# A nanobody against a bacterial CoA-binding domain

An arginine sits directly beside an aspartate in one loop of this target, placing opposite charges at the edge of a largely helical surface. The target is a bacterial CoA-binding domain-containing protein, and the binder is a nanobody of 118 residues. Every structure and outcome here comes from computation, and none has been checked by experiment.

The target sequence: MDIAKLLTTYKHIAIVGISEKPDRASHAVARYLIHAGYTIYPVNPTLSSVLGLECWPSLSDIPAEKRERIEIVNIFRKPQDVPPVVDEAIAIGAKTIWMQLGITNEAAAEKARKAGLDVVQNRCISVEHMHLVS

The starting nanobody: EVQLQESGGGLVQAGGSLRLSCAASGSIDDAFLIGWYRQAPGKQREVVAVIIGEDLINYVDSVKGRFTISRDNAKNTVYLQMNSLKPEDTAVYYCNVLDLETMKPSEWGKGTLVTVSS

The predicted pose of the binder on its target:
């Protein structure tokens, strides 16, 4: 499924590795997506809240009725730390793995594809969304 | 609302260099996304280079190693240094910023034309 179709089809996005610092890309991307009308599920084990939203330690820790809605798992993690997030995304039934700009892990991507997920690597979700509405 | 003015384009032979400037009407210290974009005749506008927050800089594959995006917050200016130019880099170049305060992108300016002759 192409990027334009992913962003118009899905509305529920987990942001794994979100920062509470306003000038970090993970924080700013989340703010953009909220403004664009997406439902955001923040994930960071060091935070209890961010952007006025409850923040969860992991995808698995999100209550079942919320995590079953998650469609895109957006990953702000070092490449070597991507595989555990992909494993959780598969386990909760997500539809898409989105590795942010500068982040790739081909082994994890292949695992997600074999499990039937769409995979985007090395792309900023906010930039791709801006292209759709501009 | 930040307004942007692009400059520095022109005609250059392949292999040459240009430095594009983007002057902002206000502070860009807190700009979430600072980007250079280009639009060739008959094509859609595409991203060239971006700075996201304070910690991400990236380029479209076709310009990696040749183009450098930078910012000078004291002058409210964004730059695109373009080296080893190729005819396929011919386009109107635009800058844009997304402000964290407003969460709105700047209006697109008129851009600056870069023509690379073979």
């Amino acid at each position: 499924m192409d990027i334009a179709k992913l962003l118009t089809t899905y509305k529920h996005i987990a942001i794994v590795g979100i920062s509470e610092k306003p000038d970090r890309a993970s924080h700013a991307v989340a703010r953009y997506l909220i403004h664009a009308g997406y439902t955001i599920y923040p994930v960071n084990p060091t935070l209890s809240s961010v952007l006025g939203l409850e923040c969860w330690p992991s995808l698995s820790d999100i209550p079942a009725e919320k995590r079953e809605r998650i469609e895109i798992v957006n990953i702000f993690r070092k490449p070597q730390d991507v595989p555990p997030v992909v494993d959780e995304a598969i386990a909760i039934g997500a539809k898409t793995i989105w590795m942010q700009l500068g982040i790739t892990n081909e082994a994890a991507a292949e695992k997600a594809r074999k499990a039937g997920l769409d995979v985007v690597q090395n792309r900023c979700i906010s930039v791709e969304h801006m292209h759709l509405v501009s | 609302e930040v307004q942007l003015q692009e400059s520095g384009g022109g005609l250059v032979q392949a292999g040459g260099s240009l430095r594009l400037s983007c002057a902002a009407s206000g502070s860009i210290d807190d700009a979430f996304l600072i980007g250079w974009y280009r639009q060739a005749p008959g094509k859609q506008r595409e991203v060239v280079a971006v700075i996201i927050g304070e910690d991400l800089i990236n380029y479209v594959d076709s310009v990696k190693g040749r183009f450098t995006i930078s910012r000078d917050n004291a002058k409210n200016t964004v730059y695109l240094q373009m080296n080893s130019l190729k005819p396929e880099d011919t386009a109107v170049y635009y800058c844009n910023v997304l402000d964290l305060e407003t969460m709105k992108p700047s209006e697109w300016g008129k851009g600056t034309l870069v023509t690379v002759s073979s």

Residues are numbered sequentially along each chain, with no antibody numbering scheme. Of the nanobody's three binding loops, CDR2 meets the target's D23 and R24, while CDR1 and CDR3 lie against the helices that carry the target's Y32 and M130. Each design makes one or two swaps in the best design so far and is compared with it.

## CDR2 and the target's charged loop

What happens when CDR2 takes two larger side chains, G53H+D55R? The design ranks lower. The binder's G53 only grazes the target's D23 and A25, while its D55 forms a salt bridge with the target's R24 and a hydrogen bond to the backbone of A25. The variant has no reliable pose. Arginine may repel R24 and histidine may crowd the loop, but the two effects cannot be separated.

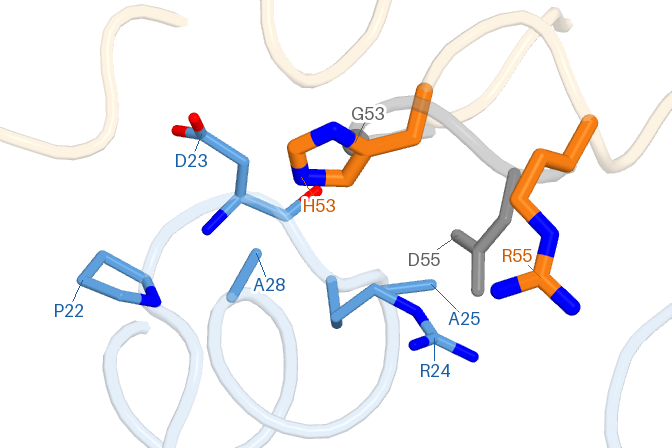
G53H+D55R beside the target's D23, R24 and A25, with old side chains in gray, new ones in orange and target residues in blue. Only one of the repeated predictions is pictured each time, with dashes for its possible hydrogen bonds; a bond that most other predictions lack is treated as absent in the text.

How about a subtler change, D55N? Predicted binding is weaker. Asparagine has nearly the shape of aspartate and can still form hydrogen bonds, but it has no charge to pair with the target's R24. The model cannot place this variant with confidence, so the importance of the charge is an inference.

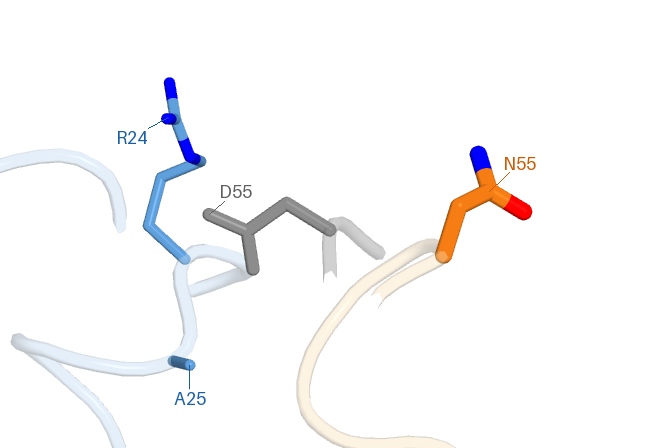
D55N near the target's R24 and A25, with the variant laid onto the earlier design's pose.

And if we reverse the neighboring charge with E54R? The ranking stays about the same. The binder's E54 shares a backbone hydrogen bond with the target's D23, but also brings two negative charges close together. Arginine would remove that repulsion, yet no dependable pose emerges to show why it brings no gain. The starting design stays.

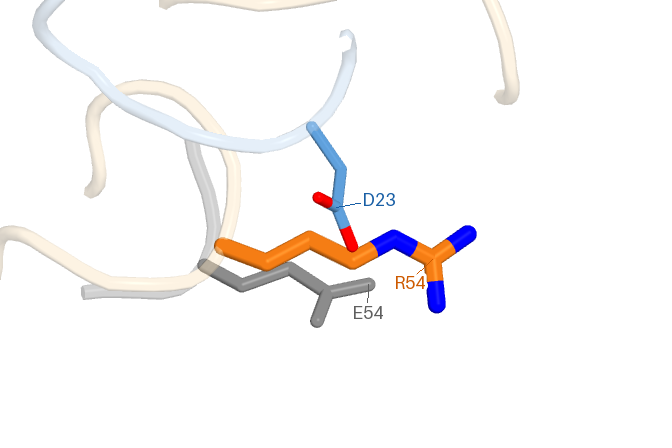
E54R next to the target's D23.

## The helices and their borders

What does M103L do in CDR3? Predicted binding is essentially unchanged, and the swap is not kept. The binder's methionine rests against the target's R31, Y32 and H35. Leucine is a hydrophobic residue of similar size and might serve the same purpose, although its placement is uncertain.

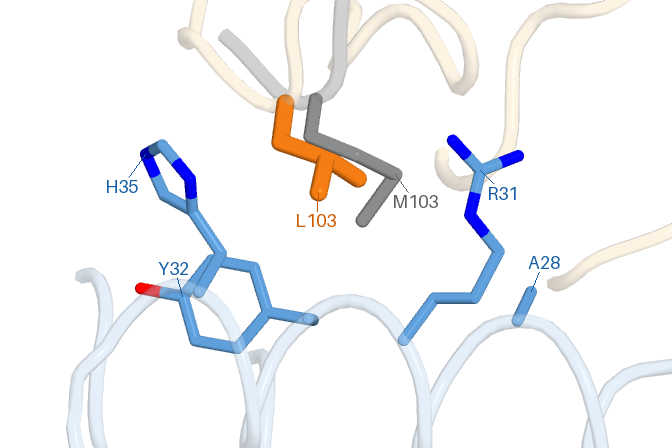
M103L beside the target's R31, Y32 and H35.

What if CDR2 takes an aromatic ring, I52Y? The swap is computed to be unfavorable. The binder's isoleucine nestles against two small target residues, A25 and C124. Tyrosine may be too bulky for that space, but there is no trustworthy pose in which to confirm a clash.

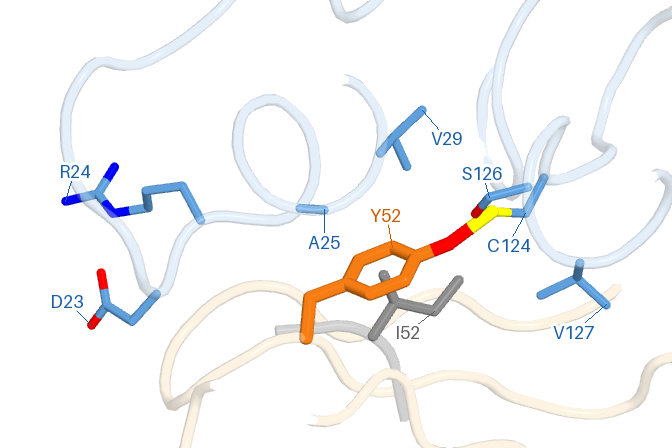
I52Y among the target's A25, C124 and V127.

How does a change in two loops, E54S+L98F, fare? It ranks far higher and becomes the best design so far. The binder's S54 keeps the backbone hydrogen bond with the target's D23, removes the like charge, and adds hydrogen bonds to both the side chain and the backbone of D23. In CDR3, leucine touched only the target's Y32, whereas F98 reaches M130 as well, spanning two helices.

Nearby, the binder's L100 gains contact with the target's Y32 but loses a backbone hydrogen bond to R31, and its M103 trades R31 for A36. Both swaps make chemical sense, and this design alone cannot divide the credit.

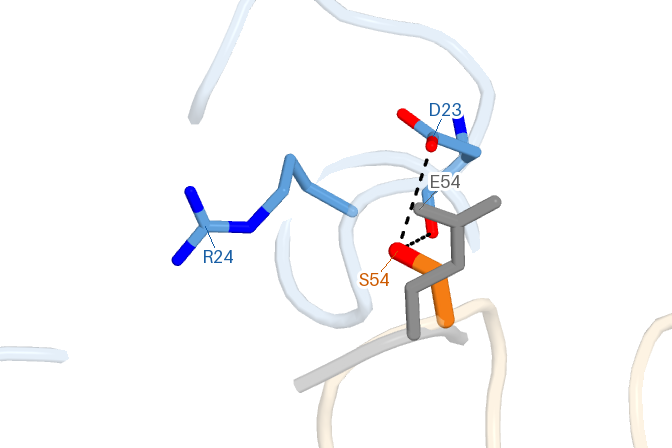
E54S beside the target's D23 and R24.

What comes of L100Y, also in CDR3? Predicted binding weakens. The binder's leucine lies against the target's R31, Y32 and H35. Tyrosine keeps only R31, and although it regains the backbone hydrogen bond there, that apparently does not make up for the lost packing.

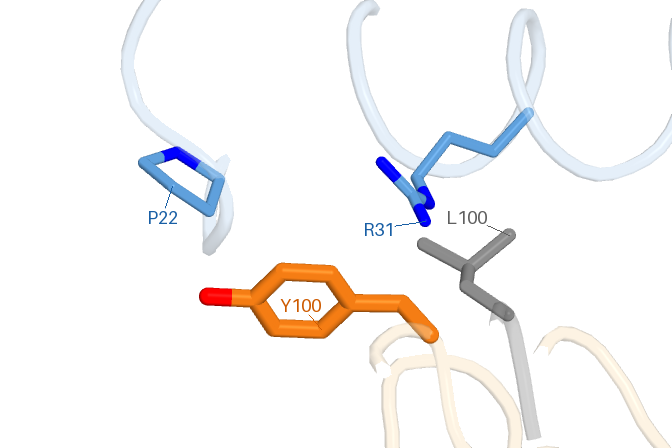
L100Y near the target's P22 and R31, with the old binder laid onto the new pose.

What happens if we remove a side chain with M103G? This design ranks lower. The binder's methionine covers the target's Y32, H35 and A36, while glycine makes no lasting contact. Since leucine was tolerated earlier, the position seems to need hydrophobic bulk more than methionine in particular.

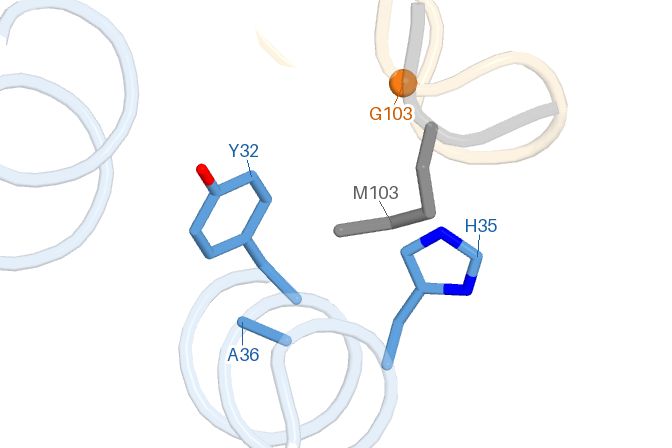
M103G opposite the target's Y32, H35 and A36.

## Along CDR2 and CDR1

Where does the CDR2 pair D55T+L56F land? It ranks far lower. Threonine cannot reproduce the salt bridge to the target's R24, and phenylalanine puts a ring where the binder's L56 fits against the target's A25 and L101. With two swaps and no settled pose, neither can be blamed alone.

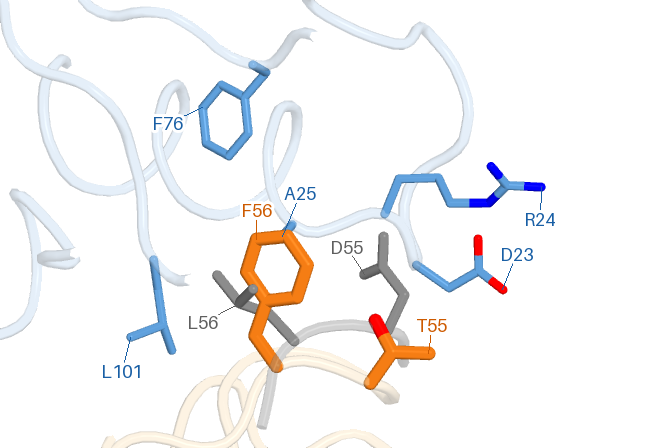
D55T+L56F near the target's R24, A25, F76 and L101.

What about giving up a ring in CDR1, with F32I? Predicted binding is stronger, and the swap is carried forward. The binder's phenylalanine touches the target's A28, Y32 and S126. Isoleucine keeps A28 and Y32 and exchanges S126 for R31. Meanwhile the binder's F98 reaches the target's V133, and its L100 lets go of R31. The smaller, branched side chain may allow CDR1 and CDR3 to settle together more closely on the helices.

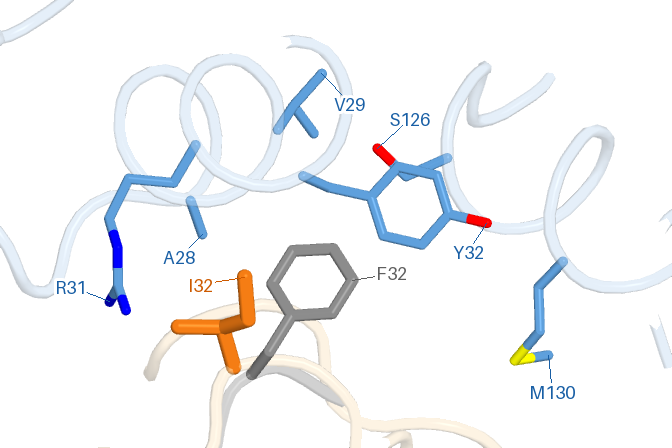
F32I among the target's A28, R31, Y32 and S126.

How does the design respond to D55G? The change is computed to be strongly unfavorable. Glycine holds no steady contact with the target, so the salt bridge and packing with R24 disappear, along with the hydrogen bond to the backbone of A25. The binder's I32 also loses the target's Y32. Taken with D55N, this suggests that the aspartate anchors CDR2.

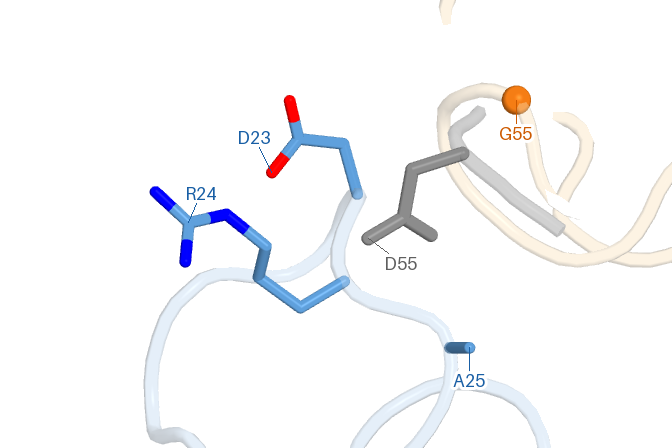
D55G opposite the target's D23, R24 and A25.

What follows from N58L, further along CDR2? The design ranks higher and takes over as the best design so far. Asparagine and leucine both touch the target's L101, so the contacts alone do not explain the gain. Plausibly, a nonpolar side chain is a better partner for that leucine than an amide, which pays a price for leaving water.

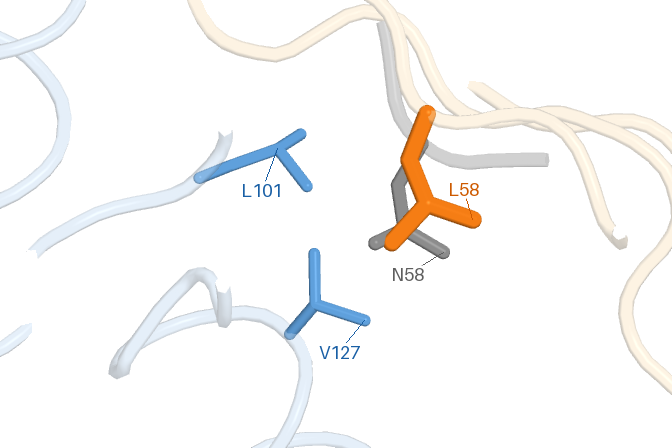
N58L near the target's L101 and V127.

## CDR3 on the helices

What do we get from F98I+L100D? Predicted binding is much weaker. The binder's I98 keeps the target's Y32 and M130 but loses V133. Its D100 forms a salt bridge with the target's R31 in place of leucine's packing on Y32 and H35. The pose shifts, and both I32 and L33 of the binder come away from the target's Y32. A new salt bridge, then, is no guarantee of a gain when hydrophobic contacts go with it.

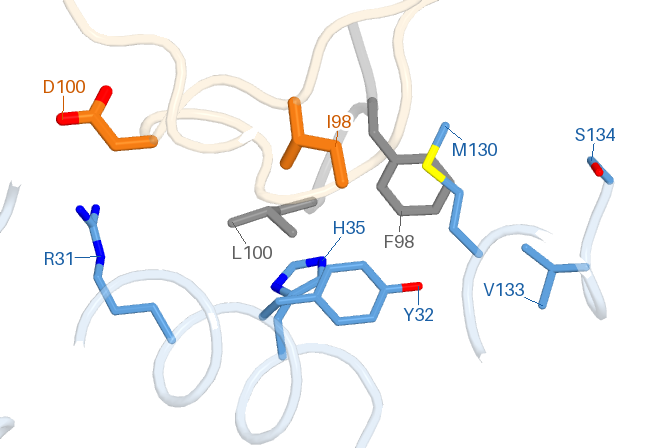
F98I+L100D facing the target's R31, Y32, H35, M130 and V133.

And the single swap L100F? It ranks much lower. Phenylalanine keeps the target's H35 and picks up R31, but loses Y32. The binder's I32 also leaves the target's R31, and its F98 leaves V133. Both aromatic residues tried at this position give up Y32, which suggests that a ring fits less well than leucine and can disturb its neighbors.

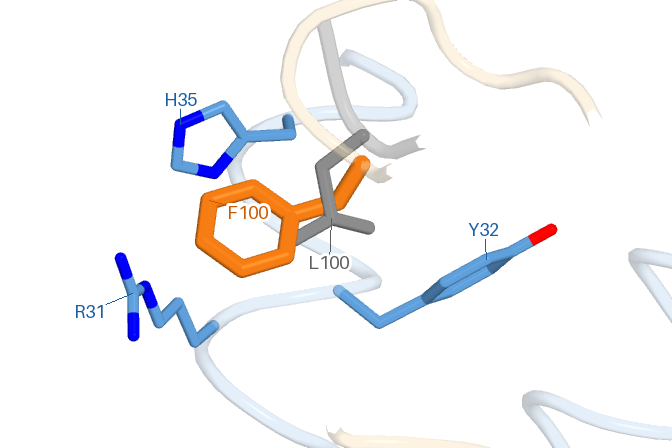
L100F beside the target's R31, Y32 and H35.

What if that ring comes with a smaller neighbor, F98V+L100F? This pair is computed to be highly unfavorable. The binder's V98 touches only the target's M130, and its F100 only R31. The pose moves, and the binder's L33 goes from the target's Y32 to V127, so three contacts with the tyrosine are gone. Because L100F is costly by itself, valine's share is unclear.

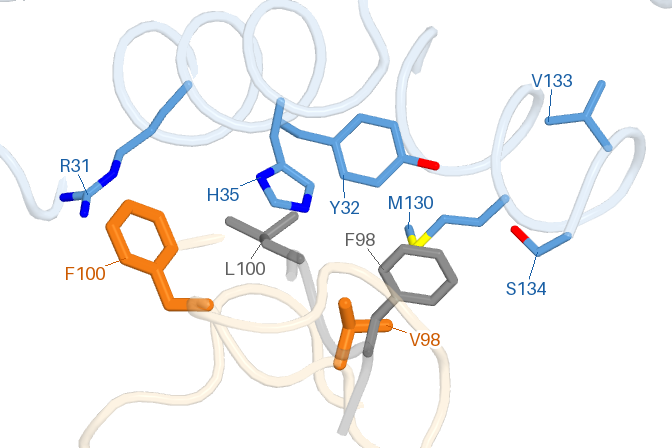
F98V+L100F facing the target's R31, Y32, M130 and V133.

## Loop contacts and helix contacts

How does a hydrophobic swap in CDR2, D55L, turn out? Predicted binding is far weaker. Leucine branches much as aspartate does, but its side chain can neither pair with the charge of the target's R24 nor accept a hydrogen bond from the backbone of A25. The variant cannot be positioned reliably, though the result fits the idea that shape alone is insufficient here.

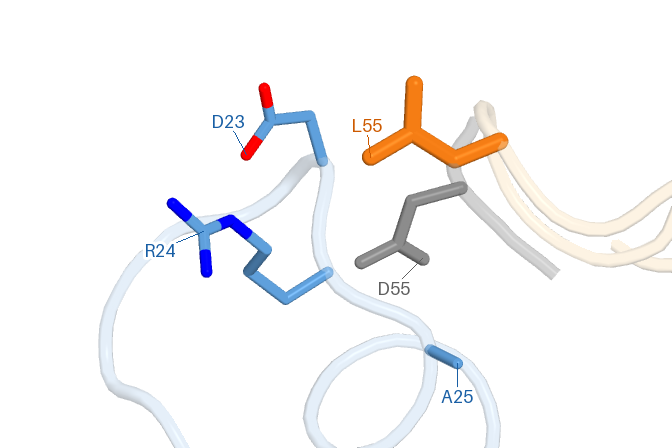
D55L near the target's D23, R24 and A25.

What is the effect of S54D, one residue away? The design ranks far lower. The backbone hydrogen bond to the target's D23 survives, but serine's additional hydrogen bonds vanish and two negative charges face each other again. This isolates position 54 and supports a real contribution from the earlier E54S. Since E54R brought no gain, serine probably offers more than relief from repulsion: its small hydroxyl group appears well placed to bond with D23.

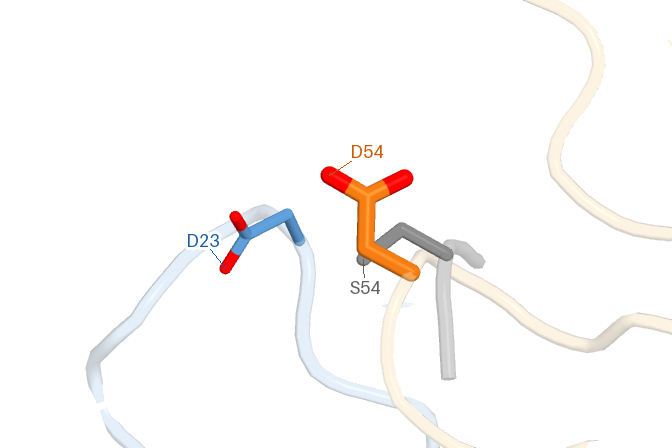
S54D next to the target's D23.

What about two leucines in CDR3, F98L+M103L? Predicted binding comes out much weaker. The binder's F98 spans the target's Y32, M130 and V133, and its M103 covers Y32, H35 and A36; the variant yields no credible pose to compare. M103L made little difference earlier, which points toward the loss of the ring, but that test was in a different background.

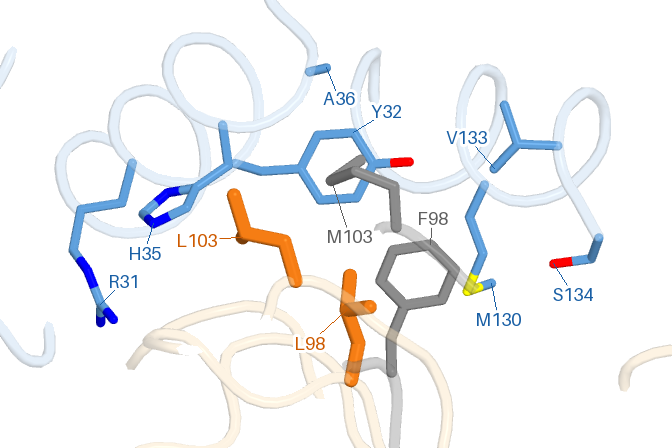
F98L+M103L near the target's Y32, H35, M130 and V133, with the variant laid onto the earlier design's pose.

## The whole interface

The best design overall carries F32I+E54S+N58L+L98F. It ranks far higher than the starting nanobody, and its interface is predicted with confidence.

Its sequence: EVQLQESGGGLVQAGGSLRLSCAASGSIDDAILIGWYRQAPGKQREVVAVIIGSDLILYVDSVKGRFTISRDNAKNTVYLQMNSLKPEDTAVYYCNVFDLETMKPSEWGKGTLVTVSS

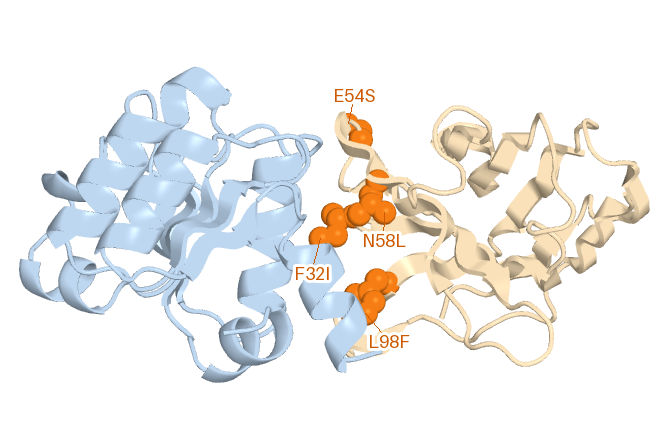
The final complex, with the target in pale blue, the binder in pale orange and the side chains that differ from the start as orange spheres.

So what does this target want from a binder? At its charged loop, the predictions favor a precise polar pair: aspartate at binder position 55 for the target's R24 and the backbone of A25, and serine at 54 for D23. Beside them, they favor aliphatic residues, with the binder's I52 against the target's A25, C124 and V127, and its L56 and L58 against L101.

On the helices, the predictions favor hydrophobic cover around the target's Y32. The binder supplies it with I32, L33, L100 and a side chain of about methionine's size at 103, while its F98 bridges across to the target's M130 and V133.

The changes to avoid, by these predictions, are replacing the binder's D55, putting an acid at 54, placing rings at 52 or 100, and stripping the side chain from 103. Shrinking F98 also looks risky, although every such design carried a second swap.